Scientist: The target is a putative integron gene cassette protein from bacteria: MTKLTTRDSNGHDVRIGDSIRVLSLDMDAFDFLQENERNDIESMIDEVFEVEDTYKSGTAKITKSLNRGRGRSETHTITLLPMQFQLVQSTLAGV

The starting design is an antibody Fv: VH: QVQLEQSGAEVKKPGSSVKVSCKASGPTSDRYVDSWVRQAPGQGLEWMGRILPIADSTNYAQKFQGRVTFTADKSTATSYMELRSLKSEDTAVYYCARRDALSPTQPYDVWGLGTTVTVSS VL: DIVMTQSPLSLPVIPGEPASISCRSSQSLVNSKGNTFLDWYLQKPGQSPQLLIYLASNRFSGVPDRFSGSGSGTDFTLTISRVEAEDVGVYYCLQTLQSPSLTFGGGTKLEIK

Modelled complex:
């Protein structure tokens, strides 16, 4: 069974394992978070992430890991709508 | 007033998984944060992570990275916590706690009654 | 992570007398807007935690006025002016400044002599 694909802002197929760039986030959804957490999420814009999962809604799941020093880390996982990301590198590029 | 109803007690074997539900009743909103907090017998409170359903955004405590998954079903106002690869030290009461998402100053003021998970060999 | 240290671990009291519970954080809990992100909870025997005090000194709705919170920066106190039998349980402080990472203190068990 083929895993579900989604599409990026340009209509290109995107699947699990592909690299995508975050183009935008709805920061209004995060207005109630502490300043540091909002800043961490906003820092994902323009960064490239590996797609962890895709959904029938057309969204793609990504995670950012943040090093908090002394081996401590935090992770932020979000889902993105097609208009919020752009394919950078497909796992199919070598085929 | 929102109330949080948690699923019932579970007895599990080591190496298995458990999925605890937390269903909100009362005024519905998708602007909230749910945290999961556990308490081993005779021990203090331990934060496991949180979920922000409106953005499908999760954050896990480092201790639980790779073993825990939070999900939410906004249509039923239910959050879920799944803990995998259970060990005897995972025996605890698992609480869901909710804060209103109106501002960063809102506290965790609504707590579920807890779900007892017992992991025995 | 911010470390939260509570004292004492156990606090036996006589009903009608005052009680004080201390919580210390490894760093300031004040954000850039001047809010102090320290909450106090009570867990009565067999119950889930219940909120008492938020933002260091704000009494939550329905909490008796014999409970008060005070403190600055890293050093916080929950005071019960006149302990009643229903106040028994374990008291926890919680920092919420370093969201999403939350840290509870180790707890203080209040018990009747």
């Amino acid at each position: 069974m083929t895993k579900l694909t989604t599409r990026d802002s340009n209509g290109h197929d995107v699947r699990i394992g592909d690299s995508i760039r975050v183009l935008s986030l709805d920061m209004d959804a995060f207005d109630f978070l502490q300043e540091n957490e909002r800043n961490d999420i906003e820092s994902m814009i323009d960064e490239v992430f590996e797609v962890e999962d895709t959904y029938k809604s057309g969204t793609a799941k990504i995670t950012k890991s943040l090093n908090r020093g002394r081996g401590r880390s935090e992770t932020h996982t979000i889902t993105l709508l097609p208009m919020q990301f752009q394919l950078v590198q497909s796992t199919l590029a070598g085929v | 007033q929102v109330q949080l109803e948690q699923s019932g007690a579970e007895v599990k074997k080591p190496g298995s998984s458990v999925k605890v539900s937390c269903k909100a009743s009362g005024p519905t909103s998708d602007r909230y944060v749910d945290s999961w907090v556990r308490q081993a017998p005779g021990q203090g409170l331990e934060w496991m992570g949180r979920i922000l359903p409106i953005a499908d955004s999760t954050n896990y405590a480092q201790k639980f990275q790779g073993r825990v998954t939070f999900t939410a079903d906004k249509s039923t106002a239910t959050s879920y916590m799944e803990l995998r690869s259970l060990k005897s030290e995972d025996t605890a009461v698992y609480y869901c706690a909710r804060r209103d998402a109106l501002s960063p100053t809102q506290p965790y003021d609504v707590w579920g009654l807890g779900t007892t998970v017992t992991v025995s060999s | 992570d911010i470390v939260m240290t509570q004292s004492p671990l156990s606090l036996p009291v006589i009903p009608g007398e005052p009680a004080s519970i201390s919580c210390r954080s490894s760093q300031s809990l004040v954000n850039s807007k001047g809010n102090t992100f320290l909450d106090w909870y009570l867990q009565k025997p067999g119950q889930s935690p219940q909120l008492l005090i938020y933002l260091a000194s704000n009494r939550f709705s329905g909490v008796p006025d014999r409970f008060s919170g005070s403190g600055s920066g890293t050093d916080f106190t929950l005071t019960i002016s006149r302990v009643e039998a229903e106040d028994v349980g374990v008291y926890y402080c919680l920092q919420t400044l370093q969201s999403p990472s939350l840290t509870f203190g180790g707890g203080t068990k209040l018990e009747i002599k």

How does it sit?

Colleague: The structures and binding effects are all computed, with no experimental measurements behind them. Numbering is sequential along each chain; H: and L: mark the antibody's heavy and light chains, and target residues have no prefix. The heavy-chain loops gather around Phe30 and Phe32, while CDR-H2 hydrogen-bonds along the strand carrying Thr75 and Thr77. H:Arg50 forms a salt bridge with Glu37, and the light chain meets the stretch from Gln34 to Glu37.

Scientist: What does H:Arg31→Pro/H:Pro104→Leu do?

Colleague: Computed binding goes down sharply. Originally, H:Arg31 hydrogen-bonds to the Asp28 backbone, and H:Pro104 rests against Phe32, Leu33 and Gln34. Proline cannot donate arginine's bond, but the mutant has no reliable pose, and the two effects cannot be separated.

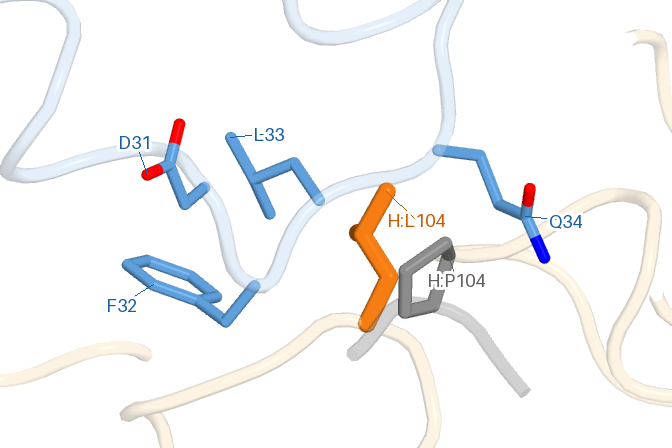
H:Pro104→Leu is shown near Asp31, Phe32, Leu33 and Gln34, with the old side chain gray, the new one orange and target residues blue. The close-ups each come from a single predicted structure, whose polar contacts are dashed; the description keeps to bonds found in a majority of the models.

Scientist: And H:Ala101→Ile?

Colleague: It is predicted to bind more weakly than the starting design. This CDR-H3 alanine lies against Phe32. A branched side chain may crowd the ring, though the mutant's placement is uncertain.

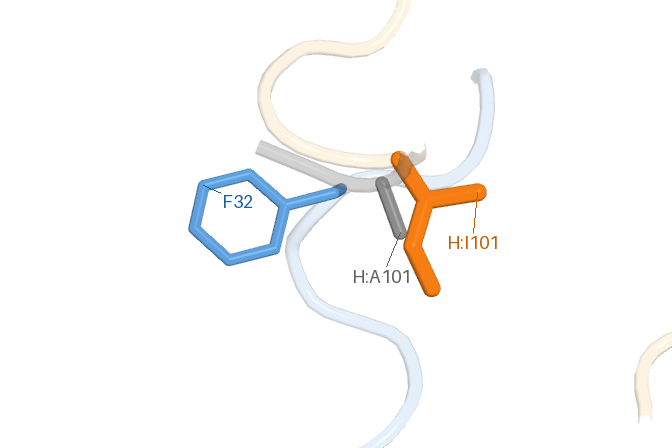
H:Ala101→Ile is shown beside Phe32.

Scientist: What about H:Ser103→Thr/L:Phe37→Leu?

Colleague: Computed binding goes down. H:Ser103 only grazes Phe32, while L:Phe37 in CDR-L1 leans on Gln34. The pair adds a methyl group and removes an aromatic ring, but no dependable structure shows which matters.

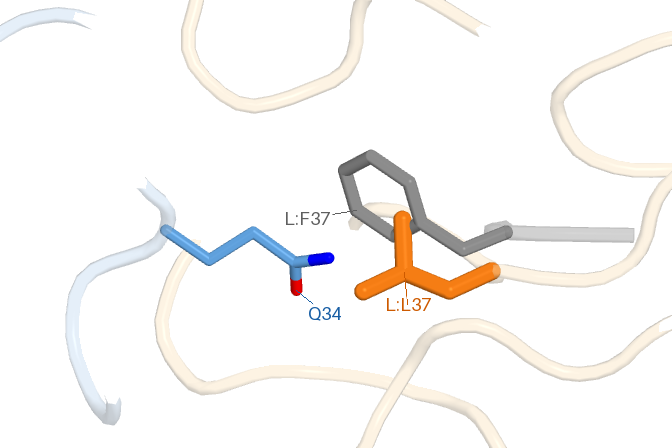
L:Phe37→Leu is shown beside Gln34.

Scientist: How does H:Pro104→Gly fare?

Colleague: This mutant is predicted to bind more weakly. Its contacts are unresolved, but glycine leaves no side chain to cover Phe32, Leu33 or Gln34, which plausibly accounts for the loss.

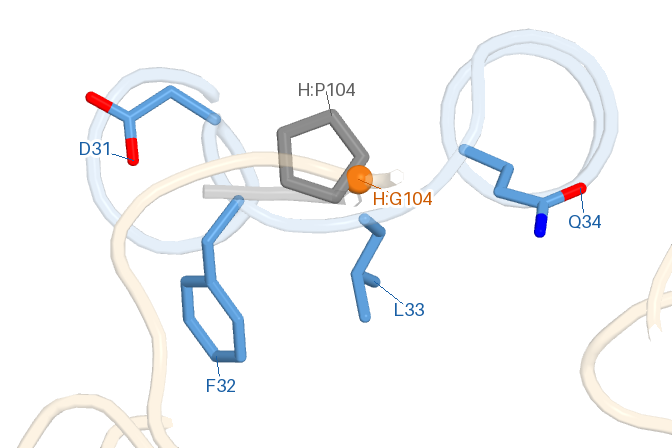
H:Pro104→Gly appears with Asp31, Phe32, Leu33 and Gln34.

Scientist: And H:Asp56→Pro, in CDR-H2?

Colleague: Computed binding goes down, so the starting design remains the current lead. The aspartate sits against Thr79. Proline restricts the backbone and removes its amide hydrogen, which may suit a strand edge poorly, although there is no trustworthy pose to check.

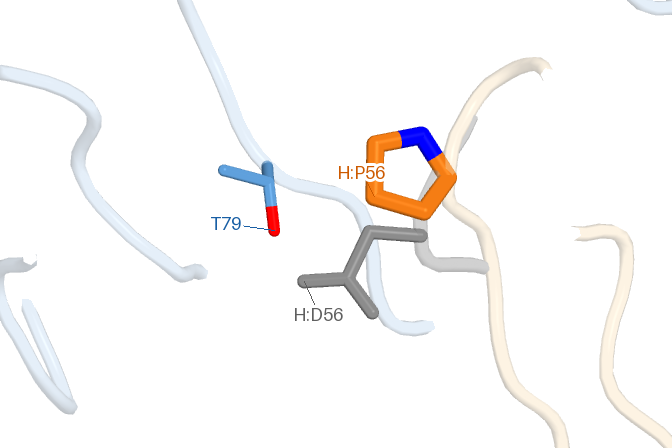
H:Asp56→Pro is shown beside Thr79.

Scientist: What happens with H:Thr58→Ser?

Colleague: Computed binding goes up, and this becomes the current lead. Both residues make the same backbone-to-backbone hydrogen bond with Thr77. The gains are next door: H:Ser57 hydrogen-bonds to His76, and H:Asn59 bonds to Glu74 and touches His76. Dropping the methyl group may let the loop settle against the strand.

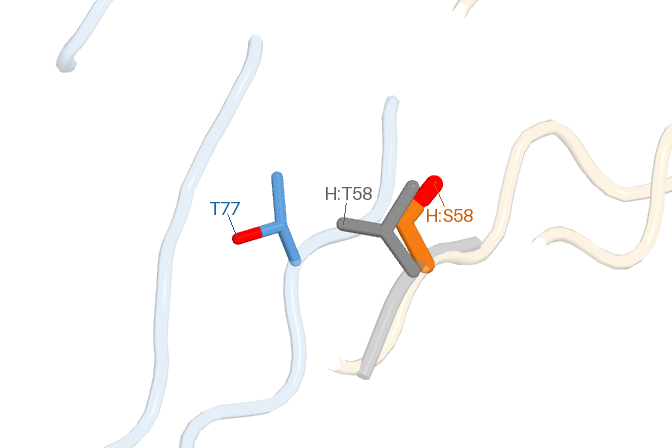
H:Thr58→Ser is shown beside Thr77.

Scientist: On that background, what about H:Ser103→Trp/H:Pro104→Asn?

Colleague: The pair is predicted to bind more weakly. Tryptophan, despite its size, only brushes Phe32, as serine does. Asparagine makes backbone hydrogen bonds with Phe32 and Gln34 but gives up proline's packing against Phe32 and Leu33. Elsewhere, the light chain gains bonds to Glu35 and Glu74, while H:Arg31 leaves Phe32 and H:Asn59 loses Glu74. The new polar contacts may not repay the lost packing.

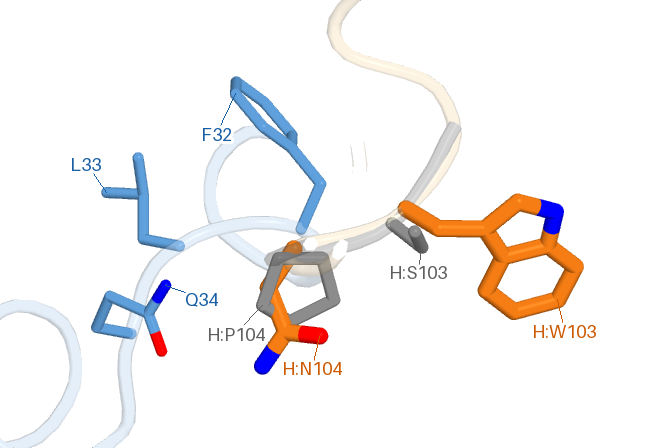
H:Ser103→Trp/H:Pro104→Asn appears with Phe32, Leu33 and Gln34.

Scientist: And H:Ala101→Phe?

Colleague: Computed binding goes down, and the antibody cannot be placed with confidence. Together with the isoleucine result, this suggests that alanine's spot against Phe32 has little room for bulk.

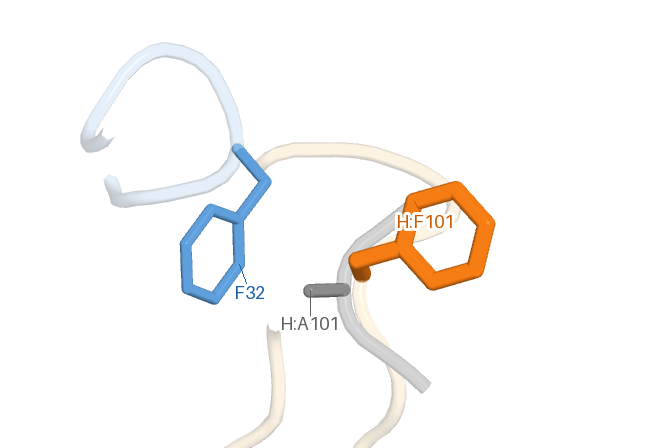
H:Ala101→Phe is shown beside Phe32.

Scientist: What does H:Ser57→Tyr/L:Ser99→Pro do?

Colleague: It is predicted to bind much more tightly, and both mutations join the current lead. H:Ser57 touches Phe30 and hydrogen-bonds to His76. Tyrosine keeps both contacts and also packs against Phe32, Ile41, His76 and Ile78, a largely hydrophobic patch suited to an aromatic ring. In CDR-L3, proline rests on Glu37, giving up serine's Gln34 contact and its bonds to Asn36 and Glu37. Tyrosine's added contacts could explain the gain, but neither mutation is made alone.

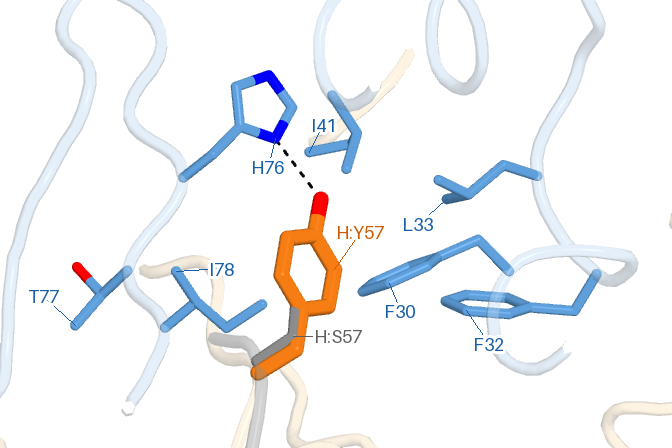
H:Ser57→Tyr appears among Phe30, Phe32, Ile41, His76 and Ile78.

Scientist: How about H:Ser58→Asp?

Colleague: Computed binding goes down steeply. The backbone bond to Thr77 survives, and aspartate even adds packing there, so the contacts do not explain it. One possibility is the cost of partly shielding a charge from water.

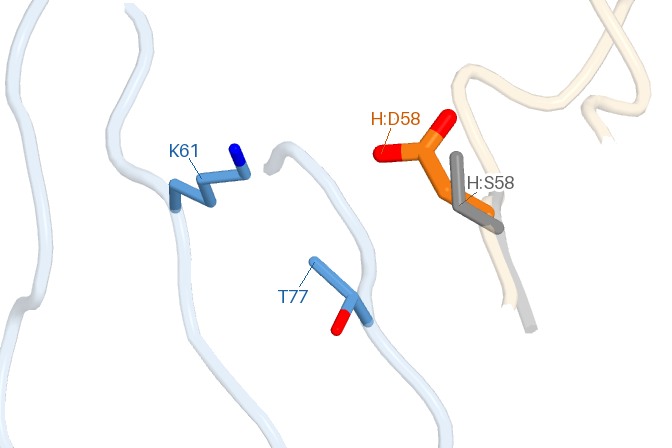
H:Ser58→Asp is shown with Lys61 and Thr77.

Scientist: And H:Tyr57→Ile/L:Pro100→Leu?

Colleague: That mutant is predicted to bind far more weakly, with no reliable pose. Isoleucine lacks tyrosine's reach and its hydrogen-bonding group for His76, while leucine replaces a rigid proline lying against Glu74. Either change could be responsible.

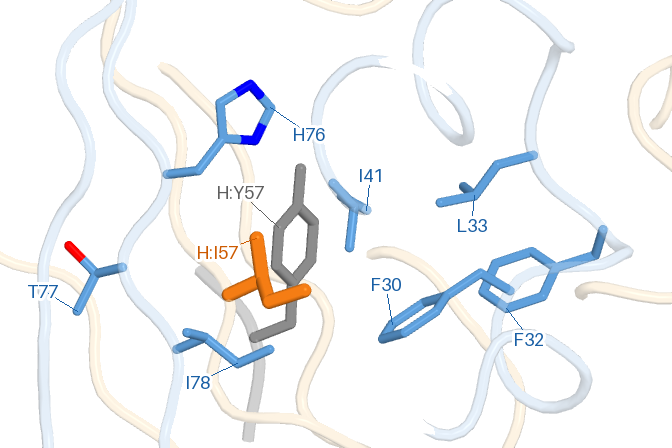
H:Tyr57→Ile appears among Phe30, Phe32, Ile41, His76 and Ile78.

Scientist: What about L:Phe37→Leu by itself?

Colleague: Computed binding is essentially unchanged, and the current lead keeps phenylalanine. Leucine also lies against Gln34, so that contact apparently needs no aromatic ring. Nearby, H:Pro104 trades Phe32 and Leu33 for Gln34, and L:Ser32 gains a bond to Glu35.

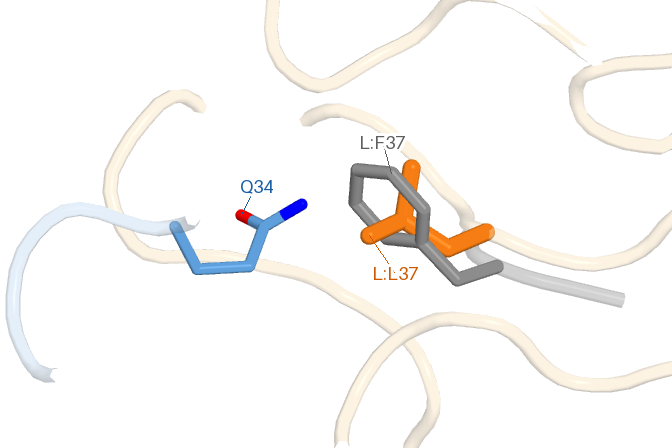
L:Phe37→Leu is shown beside Gln34.

Scientist: How does H:Arg31→Ala fare?

Colleague: Computed binding goes down a long way. Arginine's hydrogen bond to the Asp28 backbone disappears, and alanine makes no lasting contact. H:Arg50 also loses Phe32, H:Leu52 loses Ala29, and L:Asn31 loses Gln34, suggesting that this CDR-H1 arginine helps seat the current lead more broadly.

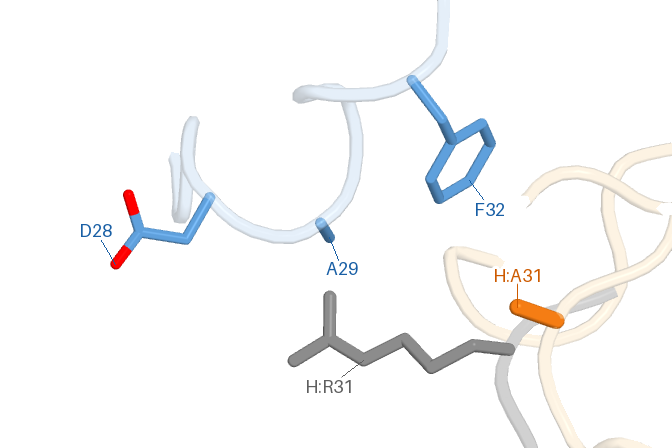
H:Arg31→Ala appears with Asp28, Ala29 and Phe32.

Scientist: And H:Tyr57→Phe?

Colleague: It is predicted to bind much more weakly. The ring still meets Phe30, Phe32, Ile41 and His76 and picks up Leu33, but the His76 hydrogen bond and Ile78 contact vanish. H:Gln62 also loses its bond to the Ser73 backbone. Only a hydroxyl is removed, so that group probably both bonds and positions the ring.

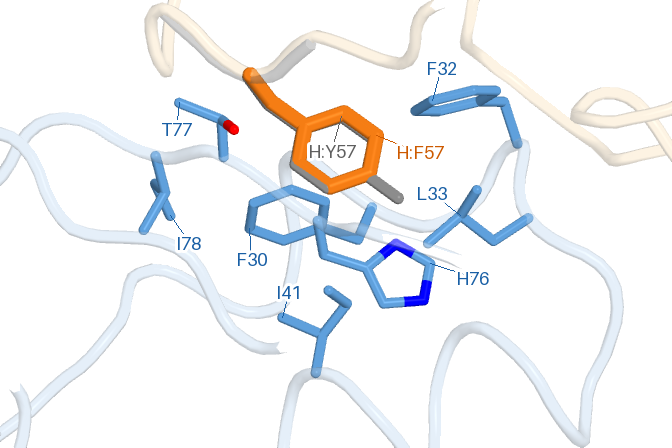
H:Tyr57→Phe appears among Phe30, Phe32, Leu33, Ile41, His76 and Ile78.

Scientist: What happens with H:Tyr57→Leu/H:Arg99→His?

Colleague: Computed binding goes down. Leucine retains Phe30, Ile41 and Ile78 but misses Phe32 and His76, and histidine loses arginine's contact with Phe32. CDR-L3 gains contacts with Gln34 and His76, apparently too little to compensate.

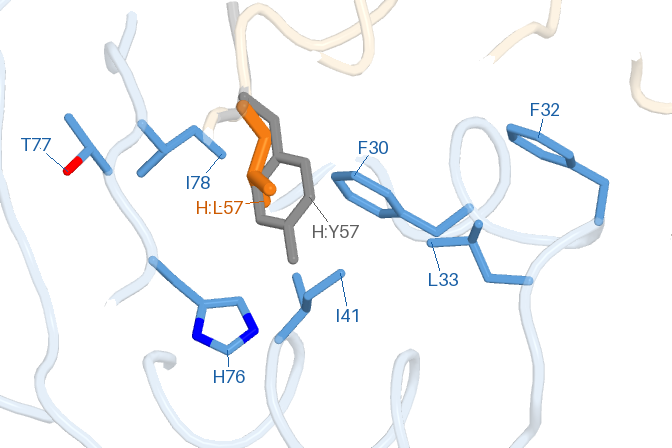
H:Tyr57→Leu appears among Phe30, Phe32, Ile41, His76 and Ile78.

Scientist: And H:Arg50→Ala/H:Tyr57→Asp?

Colleague: This pair is predicted to bind far more weakly, and its pose is uncertain. Alanine cannot keep arginine's salt bridge with Glu37 and probably misses Phe32, while aspartate would bring a charge into tyrosine's hydrophobic surroundings. Both are plausible costs.

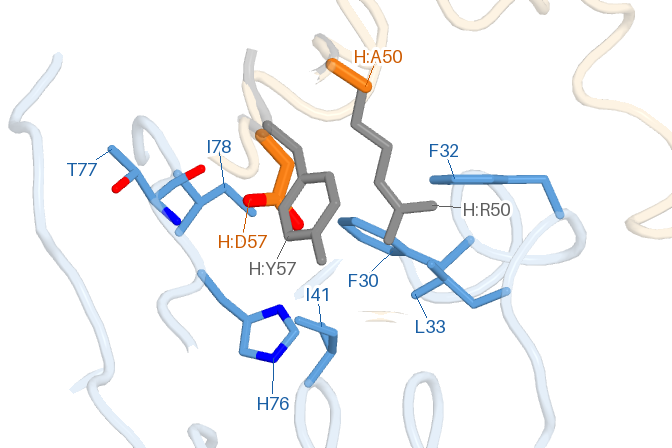
H:Arg50→Ala/H:Tyr57→Asp is laid onto the earlier design's pose, with Phe30, Phe32, Ile41, His76 and Ile78.

Scientist: What does H:Pro104→Glu do?

Colleague: Computed binding goes up, making this the current lead. Proline's packing against Phe32 and Leu33 gives way to a backbone-to-backbone hydrogen bond with Phe32 and packing against Gln34. The backbones of L:Thr96 and L:Leu97 also bond to Gln34. Glutamate may help by offering both an amide hydrogen, which proline lacks, and a long side chain, which glycine lacks. The gain comes despite some losses, including the bond from H:Arg31 to Asp28, so that bond alone may not explain the arginine's earlier value.

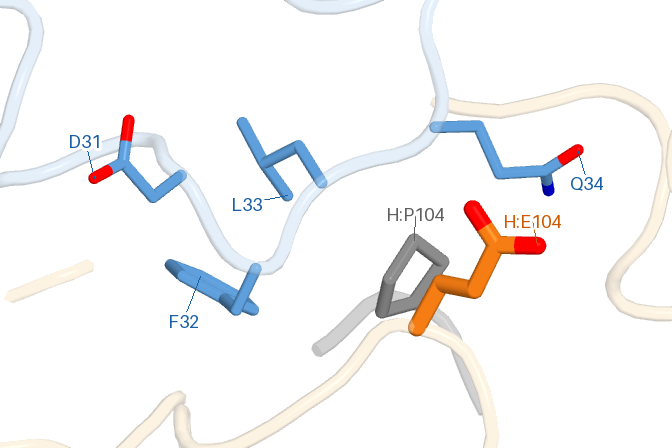
H:Pro104→Glu appears with Asp31, Phe32, Leu33 and Gln34.

Scientist: How about H:Asn59→Thr/H:Ala101→Met?

Colleague: It is predicted to bind more weakly. Threonine keeps the His76 hydrogen bond and lies against Glu74 and His76, but drops asparagine's bond to the Thr75 backbone, which H:Tyr60 now engages. Methionine reaches Leu33 as well as Phe32, yet H:Val33 and H:Leu52 lose Phe32, and H:Asp56 loses a backbone bond with Thr79. The new contacts seem to displace more useful ones, though neither mutation can be singled out.

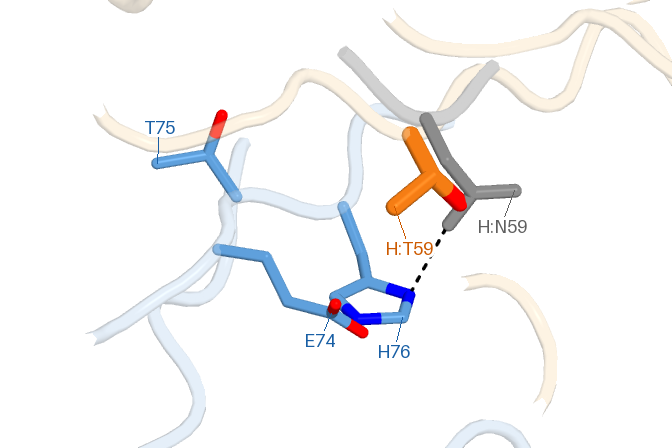
H:Asn59→Thr appears with Glu74, Thr75 and His76.

Scientist: Which design comes out best overall?

Colleague: The one carrying H:Ser57→Tyr/H:Thr58→Ser/H:Pro104→Glu/L:Ser99→Pro. It is predicted to bind much more tightly than the starting design, with a confidently modelled interface. Its sequence is: VH: QVQLEQSGAEVKKPGSSVKVSCKASGPTSDRYVDSWVRQAPGQGLEWMGRILPIADYSNYAQKFQGRVTFTADKSTATSYMELRSLKSEDTAVYYCARRDALSETQPYDVWGLGTTVTVSS VL: DIVMTQSPLSLPVIPGEPASISCRSSQSLVNSKGNTFLDWYLQKPGQSPQLLIYLASNRFSGVPDRFSGSGSGTDFTLTISRVEAEDVGVYYCLQTLQPPSLTFGGGTKLEIK

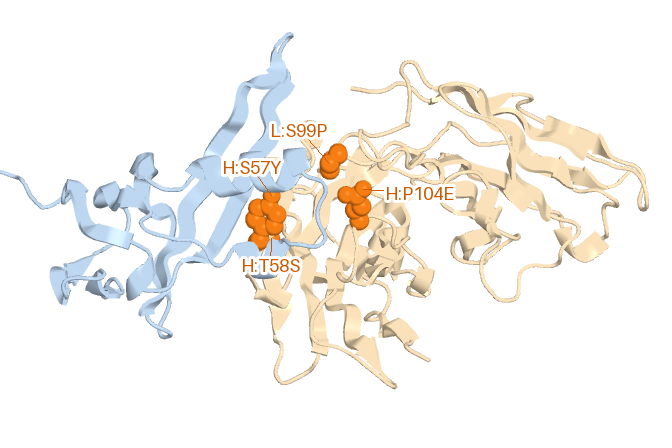
The final complex shows the target in pale blue and the binder in pale orange, with side chains that differ from the start as orange spheres.

Scientist: So what does this target want from a binder?

Colleague: The predictions favor a CDR-H2 that hydrogen-bonds along the strand from Thr75 to Thr79 and covers the neighboring hydrophobic patch. H:Tyr57 is central, with a ring for Phe30, Ile41 and Ile78 and a hydroxyl for His76. Small, neutral H:Ser58 suits the adjoining position. Around Phe32 and Gln34, they favor compact H:Ala101 and the combined backbone bonding and packing of H:Glu104. They also support keeping H:Arg31 and, less directly, the salt bridge from H:Arg50 to Glu37, while L:Phe37 tolerates leucine. They argue against proline at H:56, losing the hydroxyl at H:57, aspartate at H:58, bulk at H:101 and glycine at H:104.